Researcher: The target is the archaeal sulfurtransferase complex subunit TusB: MKLGIFVSDFRYDVKTLDKVKADEIGIFLVQDGVYNAVLKENGKSSDILEKGKVFALGDDIKFRGFKEDQVDERAEVVSYEDIVDLMMNNYEKLIWL

The starting antibody Fv is: VH: QVQLKQSDAELVKPGASVKISCKASGYTYANQRIHWVKQKPEQGLDWIGYILFNSGATKYNEKFKDKVTLTADKSSSTASMHLNSLTSEDSAVYFCKRLQFTTTYWGQGTTLTVSS VL: DILMTQSHKFMSTSVGDRVSITCKASQDIVNDLAWYQQKPGRSPKVLIYSATKRATGVPDRFTGSGSGTDFTLTISNVQSEDLTDYFCQQYFTLPYTFGVGTKLELK

Where does it sit?

Modeller: On an acid-rich surface. Numbering runs sequentially along each chain. The heavy chain meets target E68, D69, E73 and the strands carrying F55 and E76 to V78, while the light chain reaches target E50. All structures and binding effects here come from computation, not measurement.

Researcher: What does heavy R33E + heavy L52F + heavy R98S + light K53R do?

Modeller: Heavy R33 hydrogen-bonds to the target V71 backbone, and heavy L52 rests on target E68 and D69. Heavy R98 and light K53 form salt bridges with target E76 and E50, respectively. Predicted binding is greatly reduced, with no reliable pose. Removing arginines and adding an acid probably suits this negative surface poorly.

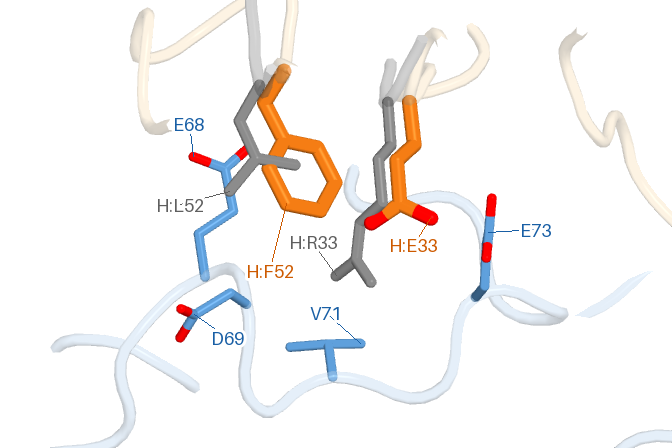
Heavy R33E and L52F overlaid on the earlier pose near target E68, D69, V71 and E73, with old side chains gray, new ones orange and target residues blue. Here and below, any dashes link polar atoms that lie close in one sampled model; the text counts only contacts that most of the models share.

Researcher: And heavy Y27H + heavy Y29K + heavy L99N + light D32E?

Modeller: Heavy Y29 lies across target F55, E76, V78, D82 and L86, and heavy L99 against target E73 and R74. Light D32 grazes target K40; heavy Y27 has no stable contact. Predicted binding is reduced. Heavy N99 hydrogen-bonds to target E73 and light E32 pairs with target K40, but heavy K29 only brushes target D82. Lost packing may outweigh the polar gains.

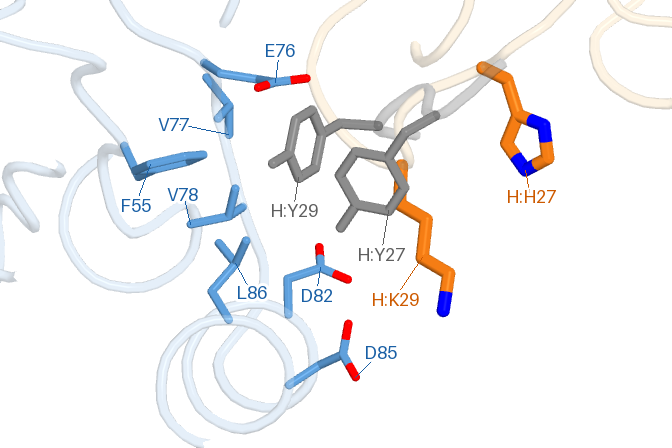
Heavy Y29K and Y27H with target F55, V78, D82 and L86.

Researcher: What about heavy H35N + heavy L52K + heavy K59A + heavy T102I?

Modeller: Heavy H35 hydrogen-bonds to target E73, and heavy L52 covers target E68 and D69. Heavy K59 skims target D69, and heavy T102 target L49 and E50. This greatly reduces predicted binding, and the placement becomes uncertain. The shorter asparagine may fail to reach target E73.

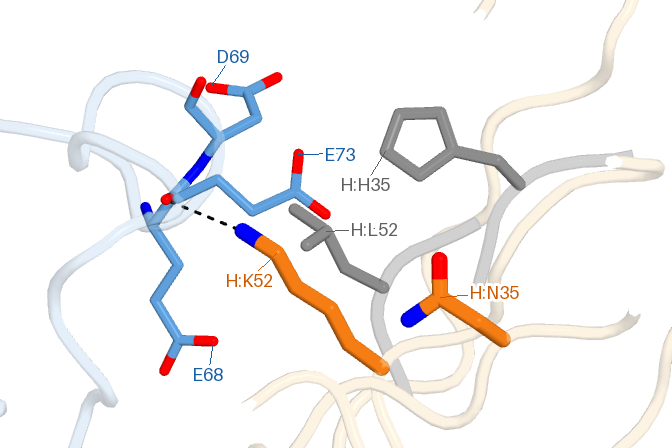
Heavy L52K and H35N with target E68, D69 and E73.

Researcher: How does heavy A30Q + light F92Q fare?

Modeller: Heavy A30 makes no lasting contact, and light F92 grazes target G43. Predicted binding is improved, making this the best design so far. Heavy Q30 forms a backbone-to-backbone hydrogen bond with target V77 and packs against target V77 and V78. Light Q92 remains peripheral, and heavy Y50 loosens from target D69. Engaging the strand edge plausibly helps, though neither mutation is tested alone.

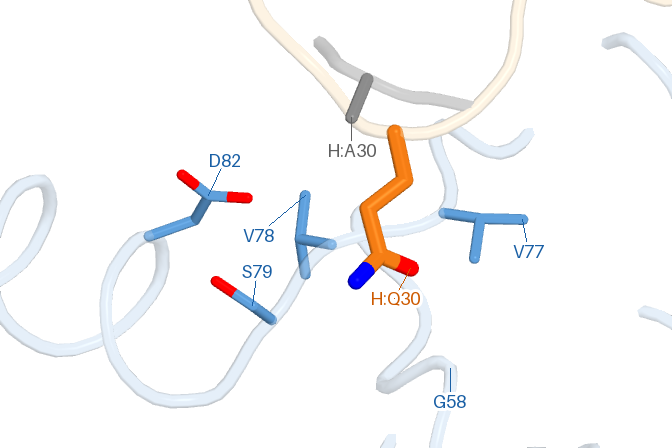
Heavy A30Q with target V77 and V78.

Researcher: From there, heavy R33F + heavy S55G + heavy R98P + heavy L99Y?

Modeller: Heavy R33 now hydrogen-bonds to the target D69 backbone, and heavy S55 to target E68. Heavy R98 and L99 contact target E76, E73 and R74. Predicted binding is sharply reduced, without a dependable pose. Lost positive charge could be responsible, as could proline distorting CDR-H3.

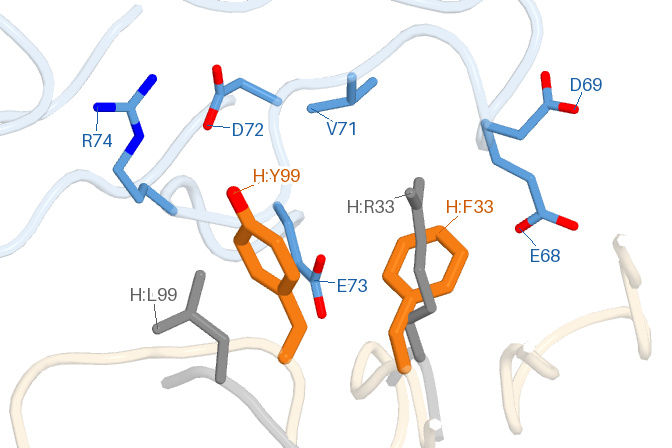
Heavy L99Y and R33F overlaid on the earlier pose near target D69, E73 and R74.

Researcher: What happens with heavy L99P + heavy Q100R + heavy F101Y + light S50I?

Modeller: Heavy L99 leans on target E73 and R74, heavy Q100 grazes target E76, and heavy F101 covers target K53 to F55 and E76. Light S50 hydrogen-bonds to target E50. The variant has much reduced predicted binding and no clear placement. CDR-H3 may be reshaped, and isoleucine cannot supply serine's side-chain hydrogen bond.

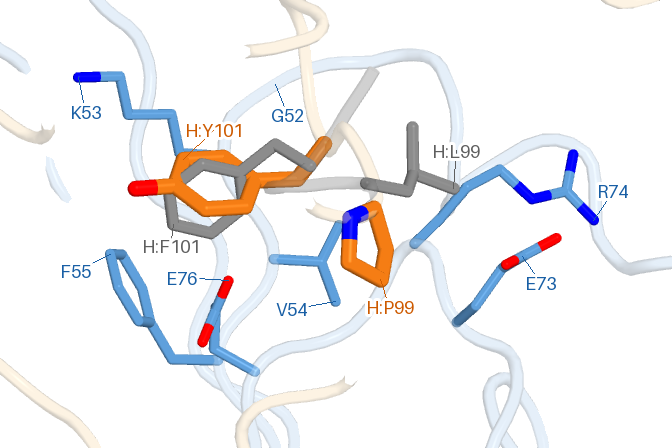
Heavy F101Y and L99P with target K53, F55, E73 and R74.

Researcher: Consider heavy Y29W + heavy R33Y + heavy Y50W + light Y49F.

Modeller: Heavy Y29 covers the patch around target F55, and heavy R33 holds target D69 and E73. Heavy Y50 skims target D69; light Y49 rests on target E50. Predicted binding is strongly reduced, and the pose is unresolved. Bulky tryptophans or the missing arginine might explain it.

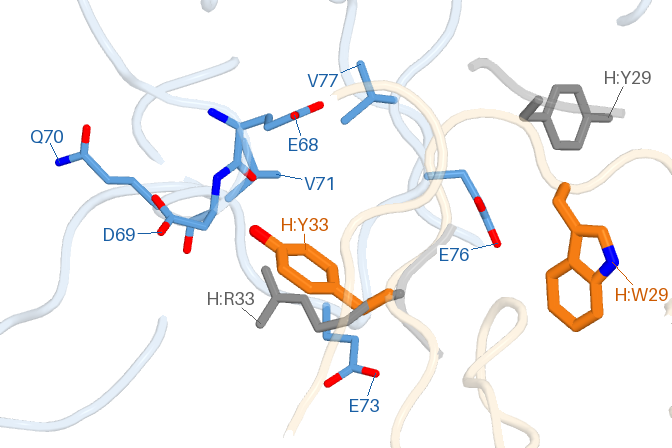
Heavy R33Y and Y29W overlaid on the earlier pose near target D69, E73 and E76.

Researcher: And heavy Y27T + heavy N31D + heavy R98Q + heavy F101W?

Modeller: Heavy Y27 is free of the target, and heavy N31 brushes target E68, E76 and V77. Heavy R98 and F101 both contact target E76. The result is greatly reduced predicted binding, with no trustworthy pose. Adding an acid and removing a base near target E76 may cause repulsion.

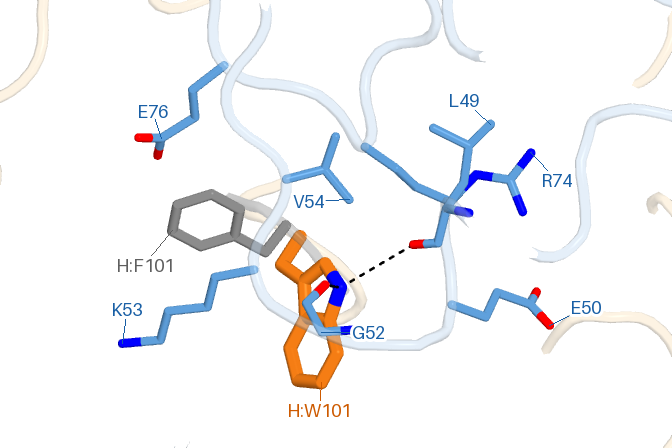
Heavy F101W with target K53, V54 and E76.

Researcher: What of heavy Y29R + heavy S55G?

Modeller: Heavy Y29 packs around target F55 and V78, and heavy S55 bonds to target E68. Predicted binding is essentially unchanged, so the variant is not kept. Heavy R29 forms salt bridges with target D82 and D85 and packs on target L86. These apparently offset the lost ring packing and the bonds lost from heavy Q30, S55 and R98.

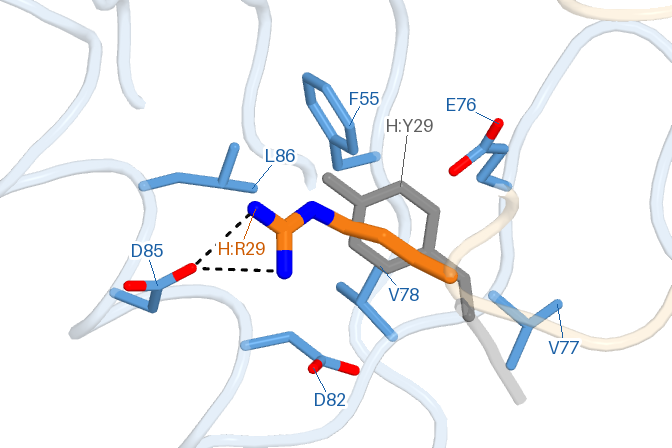
Heavy Y29R with target F55, D82, D85 and L86.

Researcher: How about heavy Y50G + light D32F?

Modeller: Heavy Y50 just reaches target D69, and light D32 has no persistent contact. Predicted binding is greatly reduced, and no pose is convincing. Such faint contacts don't explain it; the tyrosine may support neighbouring loops.

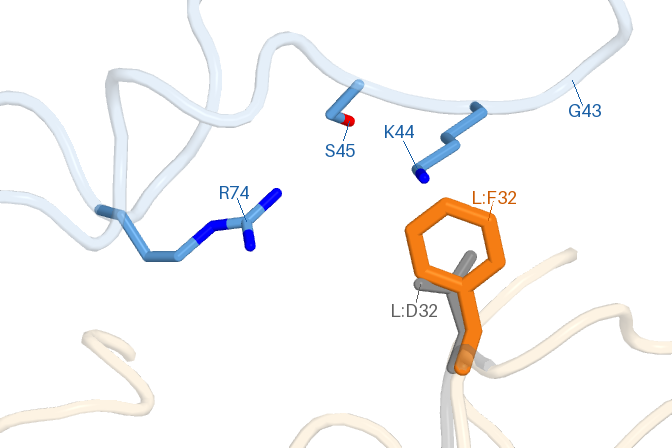
Light D32F overlaid on the earlier pose near target K44, S45 and R74.

Researcher: Take heavy Y29L + heavy N31D + heavy R33Y + heavy S55R.

Modeller: Heavy Y29 and N31 lie along the target strand around E76, heavy R33 holds target D69 and E73, and heavy S55 bonds to target E68. Predicted binding is heavily reduced, leaving the placement in doubt. Losing heavy R33 and adding an acid beside target glutamates are plausible causes.

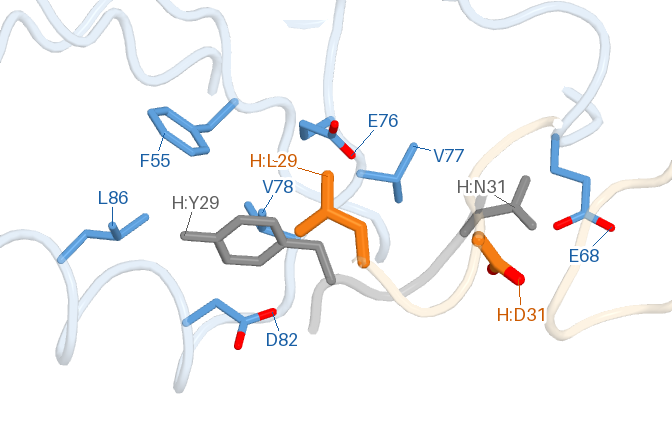
Heavy Y29L and N31D overlaid on the earlier pose near target F55, E68, E76 and V78.

Researcher: And heavy N31F + light D32K?

Modeller: Heavy N31 lightly touches target E68, E76 and V77, while light D32 has no steady partner. Here predicted binding is greatly reduced. Heavy F31 finds no stable contact. Light K32 hydrogen-bonds to target S45 but sits near target R74, where like charges probably repel.

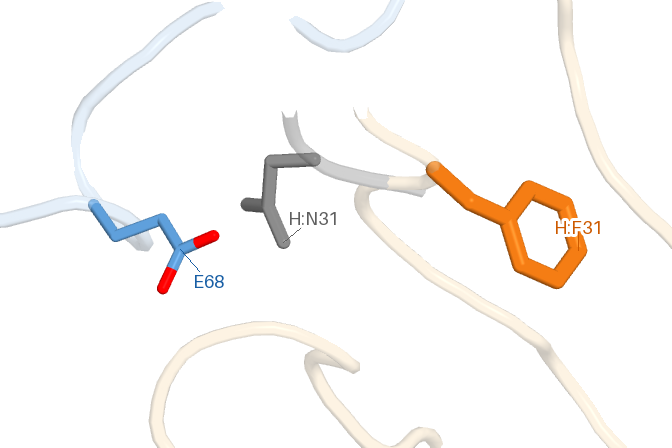
Heavy N31F with target E68.

Researcher: What does heavy N54D + heavy R98I + heavy L99V + light D32N give?

Modeller: Heavy N54 grazes target E68, heavy R98 pairs with target E76, and heavy L99 meets target E73 and R74. Light D32 stays clear. Predicted binding is far reduced, with no settled pose. The changes at the base of CDR-H3 are likely suspects, but are not isolated.

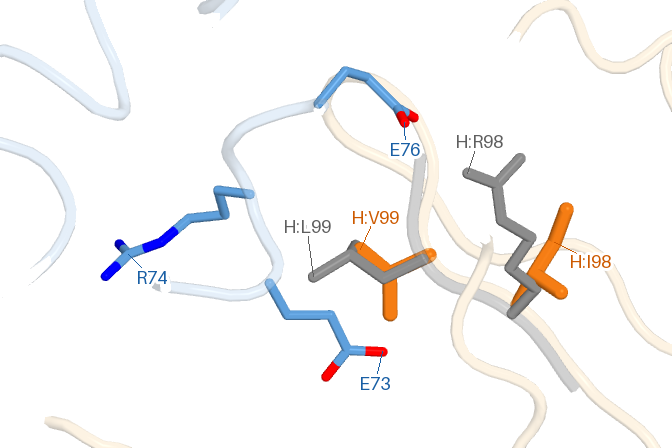
Heavy L99V and R98I overlaid on the earlier pose near target E73, R74 and E76.

Researcher: What about heavy A57I + heavy T102H + light V30Y + light D32E?

Modeller: Heavy A57 and light D32 lack stable contacts. Heavy T102 skims target L49 and E50, and light V30 the target N42 to K44 loop. Predicted binding is improved, and this becomes the best design so far. Heavy I57 packs against target D69, and heavy H102 bonds to the target L49 backbone. Light Y30 bonds to the target N42 backbone and lies over target G43 and K44. Light E32 reaches target S45 and forms a salt bridge with target R74, despite nearby target D72. Longer side chains seem to close gaps at the rim, although light D32E also appeared in an earlier setback.

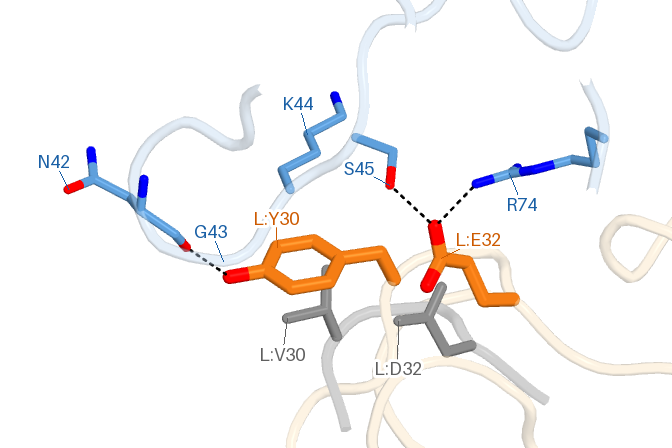
Light V30Y and D32E with target N42 to S45 and R74.

Researcher: On that design, heavy Q30T + heavy R33Y + heavy L52S + light N31Y?

Modeller: Heavy Q30 bonds to target V77, heavy R33 to the target D69 and V71 backbones, and heavy L52 covers target E68 and D69. Light N31 brushes target E50. Predicted binding is greatly reduced. Heavy Y33 keeps only packing on target E73, heavy T30 scarcely reaches target V77, and heavy S52 and light Y31 make no lasting contact. Losing the backbone hydrogen bonds probably matters.

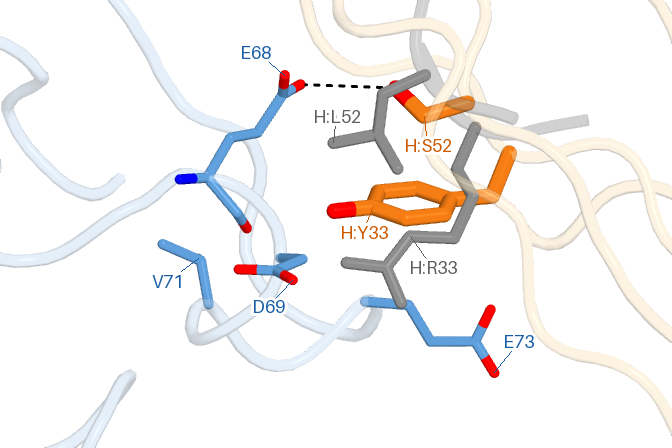
Heavy R33Y and L52S with target E68, D69, V71 and E73.

Researcher: And heavy N54D + light Y91S + light L94Y + light Y96L?

Modeller: Heavy N54 grazes target E68, light Y91 target R74, and light Y96 target E73; light L94 has no steady contact. The variant shows improved predicted binding and is now the best design so far. Light Y94 brushes target E73, light S91 and L96 stand clear, and light N31 gains a hydrogen bond to target E50. Yet heavy D54 sits near the like-charged target E68, and heavy K59 loses a salt bridge to target D69. The contacts don't readily explain the gain.

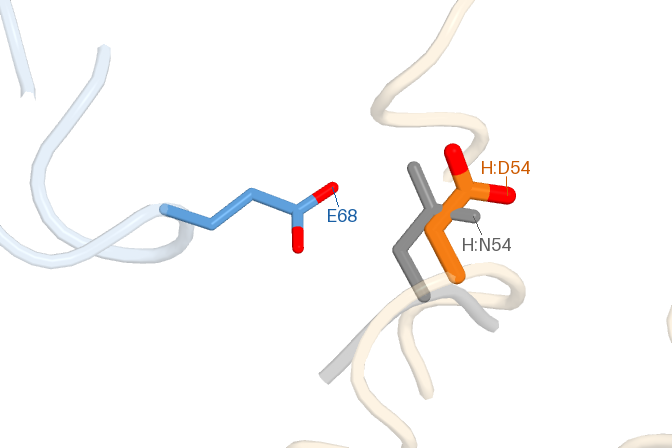
Heavy N54D with target E68.

Researcher: How does heavy T28G + heavy Q32R + heavy F53L + light A55Q do?

Modeller: None of the old residues steadily touches the target. Predicted binding is improved, giving a new best design so far. The replacements make no steady contact either, but heavy R33 gains packing on target D69 and heavy D54 no longer crowds target E68, while heavy N31 and S55 lose contacts there. The effect may be indirect, through loop shape or overall charge.

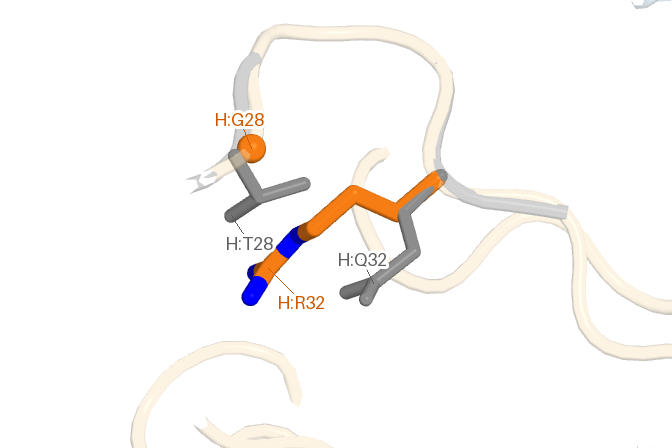
Close-up of heavy T28G and Q32R.

Researcher: What about heavy Y29F + light Q92N?

Modeller: Heavy Y29 packs against target F55, E76, V78 and D82, and light Q92 hydrogen-bonds to target K40 and G43. Predicted binding is about the same, and the variant is not retained. Heavy F29 keeps that packing, suggesting the hydroxyl is dispensable. Light N92 keeps only the bond to target K40.

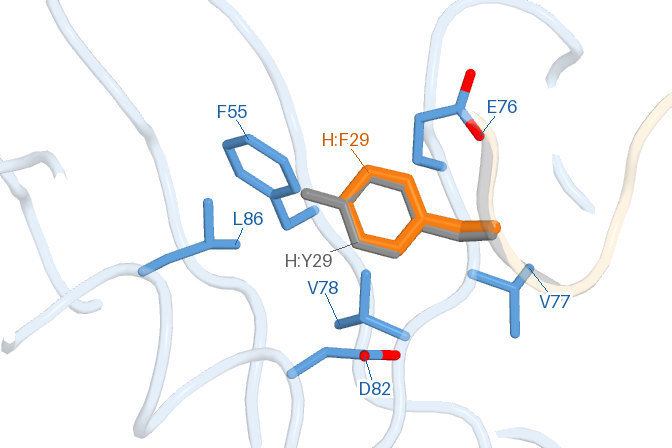
Heavy Y29F with target F55, E76, V78 and D82.

Researcher: Which design is best overall?

Modeller: The one completed by heavy T28G + heavy Q32R + heavy F53L + light A55Q, with a confidently modelled interface and greatly improved predicted binding over the start: VH: QVQLKQSDAELVKPGASVKISCKASGYGYQNRRIHWVKQKPEQGLDWIGYILLDSGITKYNEKFKDKVTLTADKSSSTASMHLNSLTSEDSAVYFCKRLQFHTTYWGQGTTLTVSS VL: DILMTQSHKFMSTSVGDRVSITCKASQDIYNELAWYQQKPGRSPKVLIYSATKRQTGVPDRFTGSGSGTDFTLTISNVQSEDLTDYFCQQSQTYPLTFGVGTKLELK

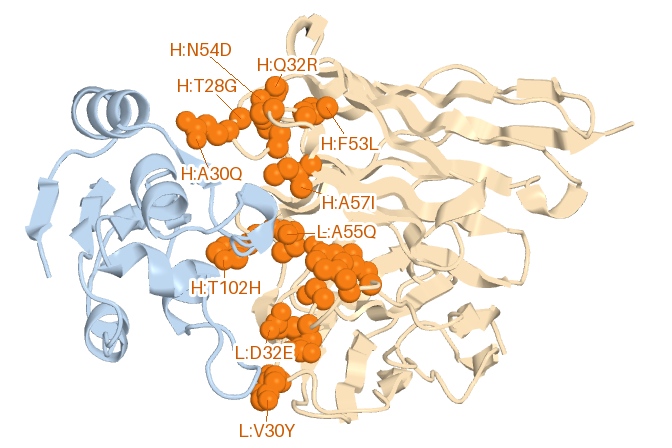
The final complex, with the target pale blue, the binder pale orange and side chains that differ from the start as orange spheres.

Researcher: What does this target want from a binder?

Modeller: The predictions favor basic and hydrogen-bonding groups facing its acids: heavy R33 at target D69 and V71, heavy H35 at target E73, heavy R98 at target E76, and light S50 and K53 at target E50. They favor heavy Q30 and N31 along the target V77 backbone, leucines at heavy 52 and 99, and rings at heavy 29 and 101 over target F55, though arginine can serve at heavy 29. At the rim, they favor heavy I57 and H102, light Y30, and an acid at light 32 facing target R74.

They disfavor replacing heavy R33 or R98, putting an acid or bulky ring at heavy 31, and placing positive charge near target R74. Because the mutations come in groups, each single-position preference remains an inference.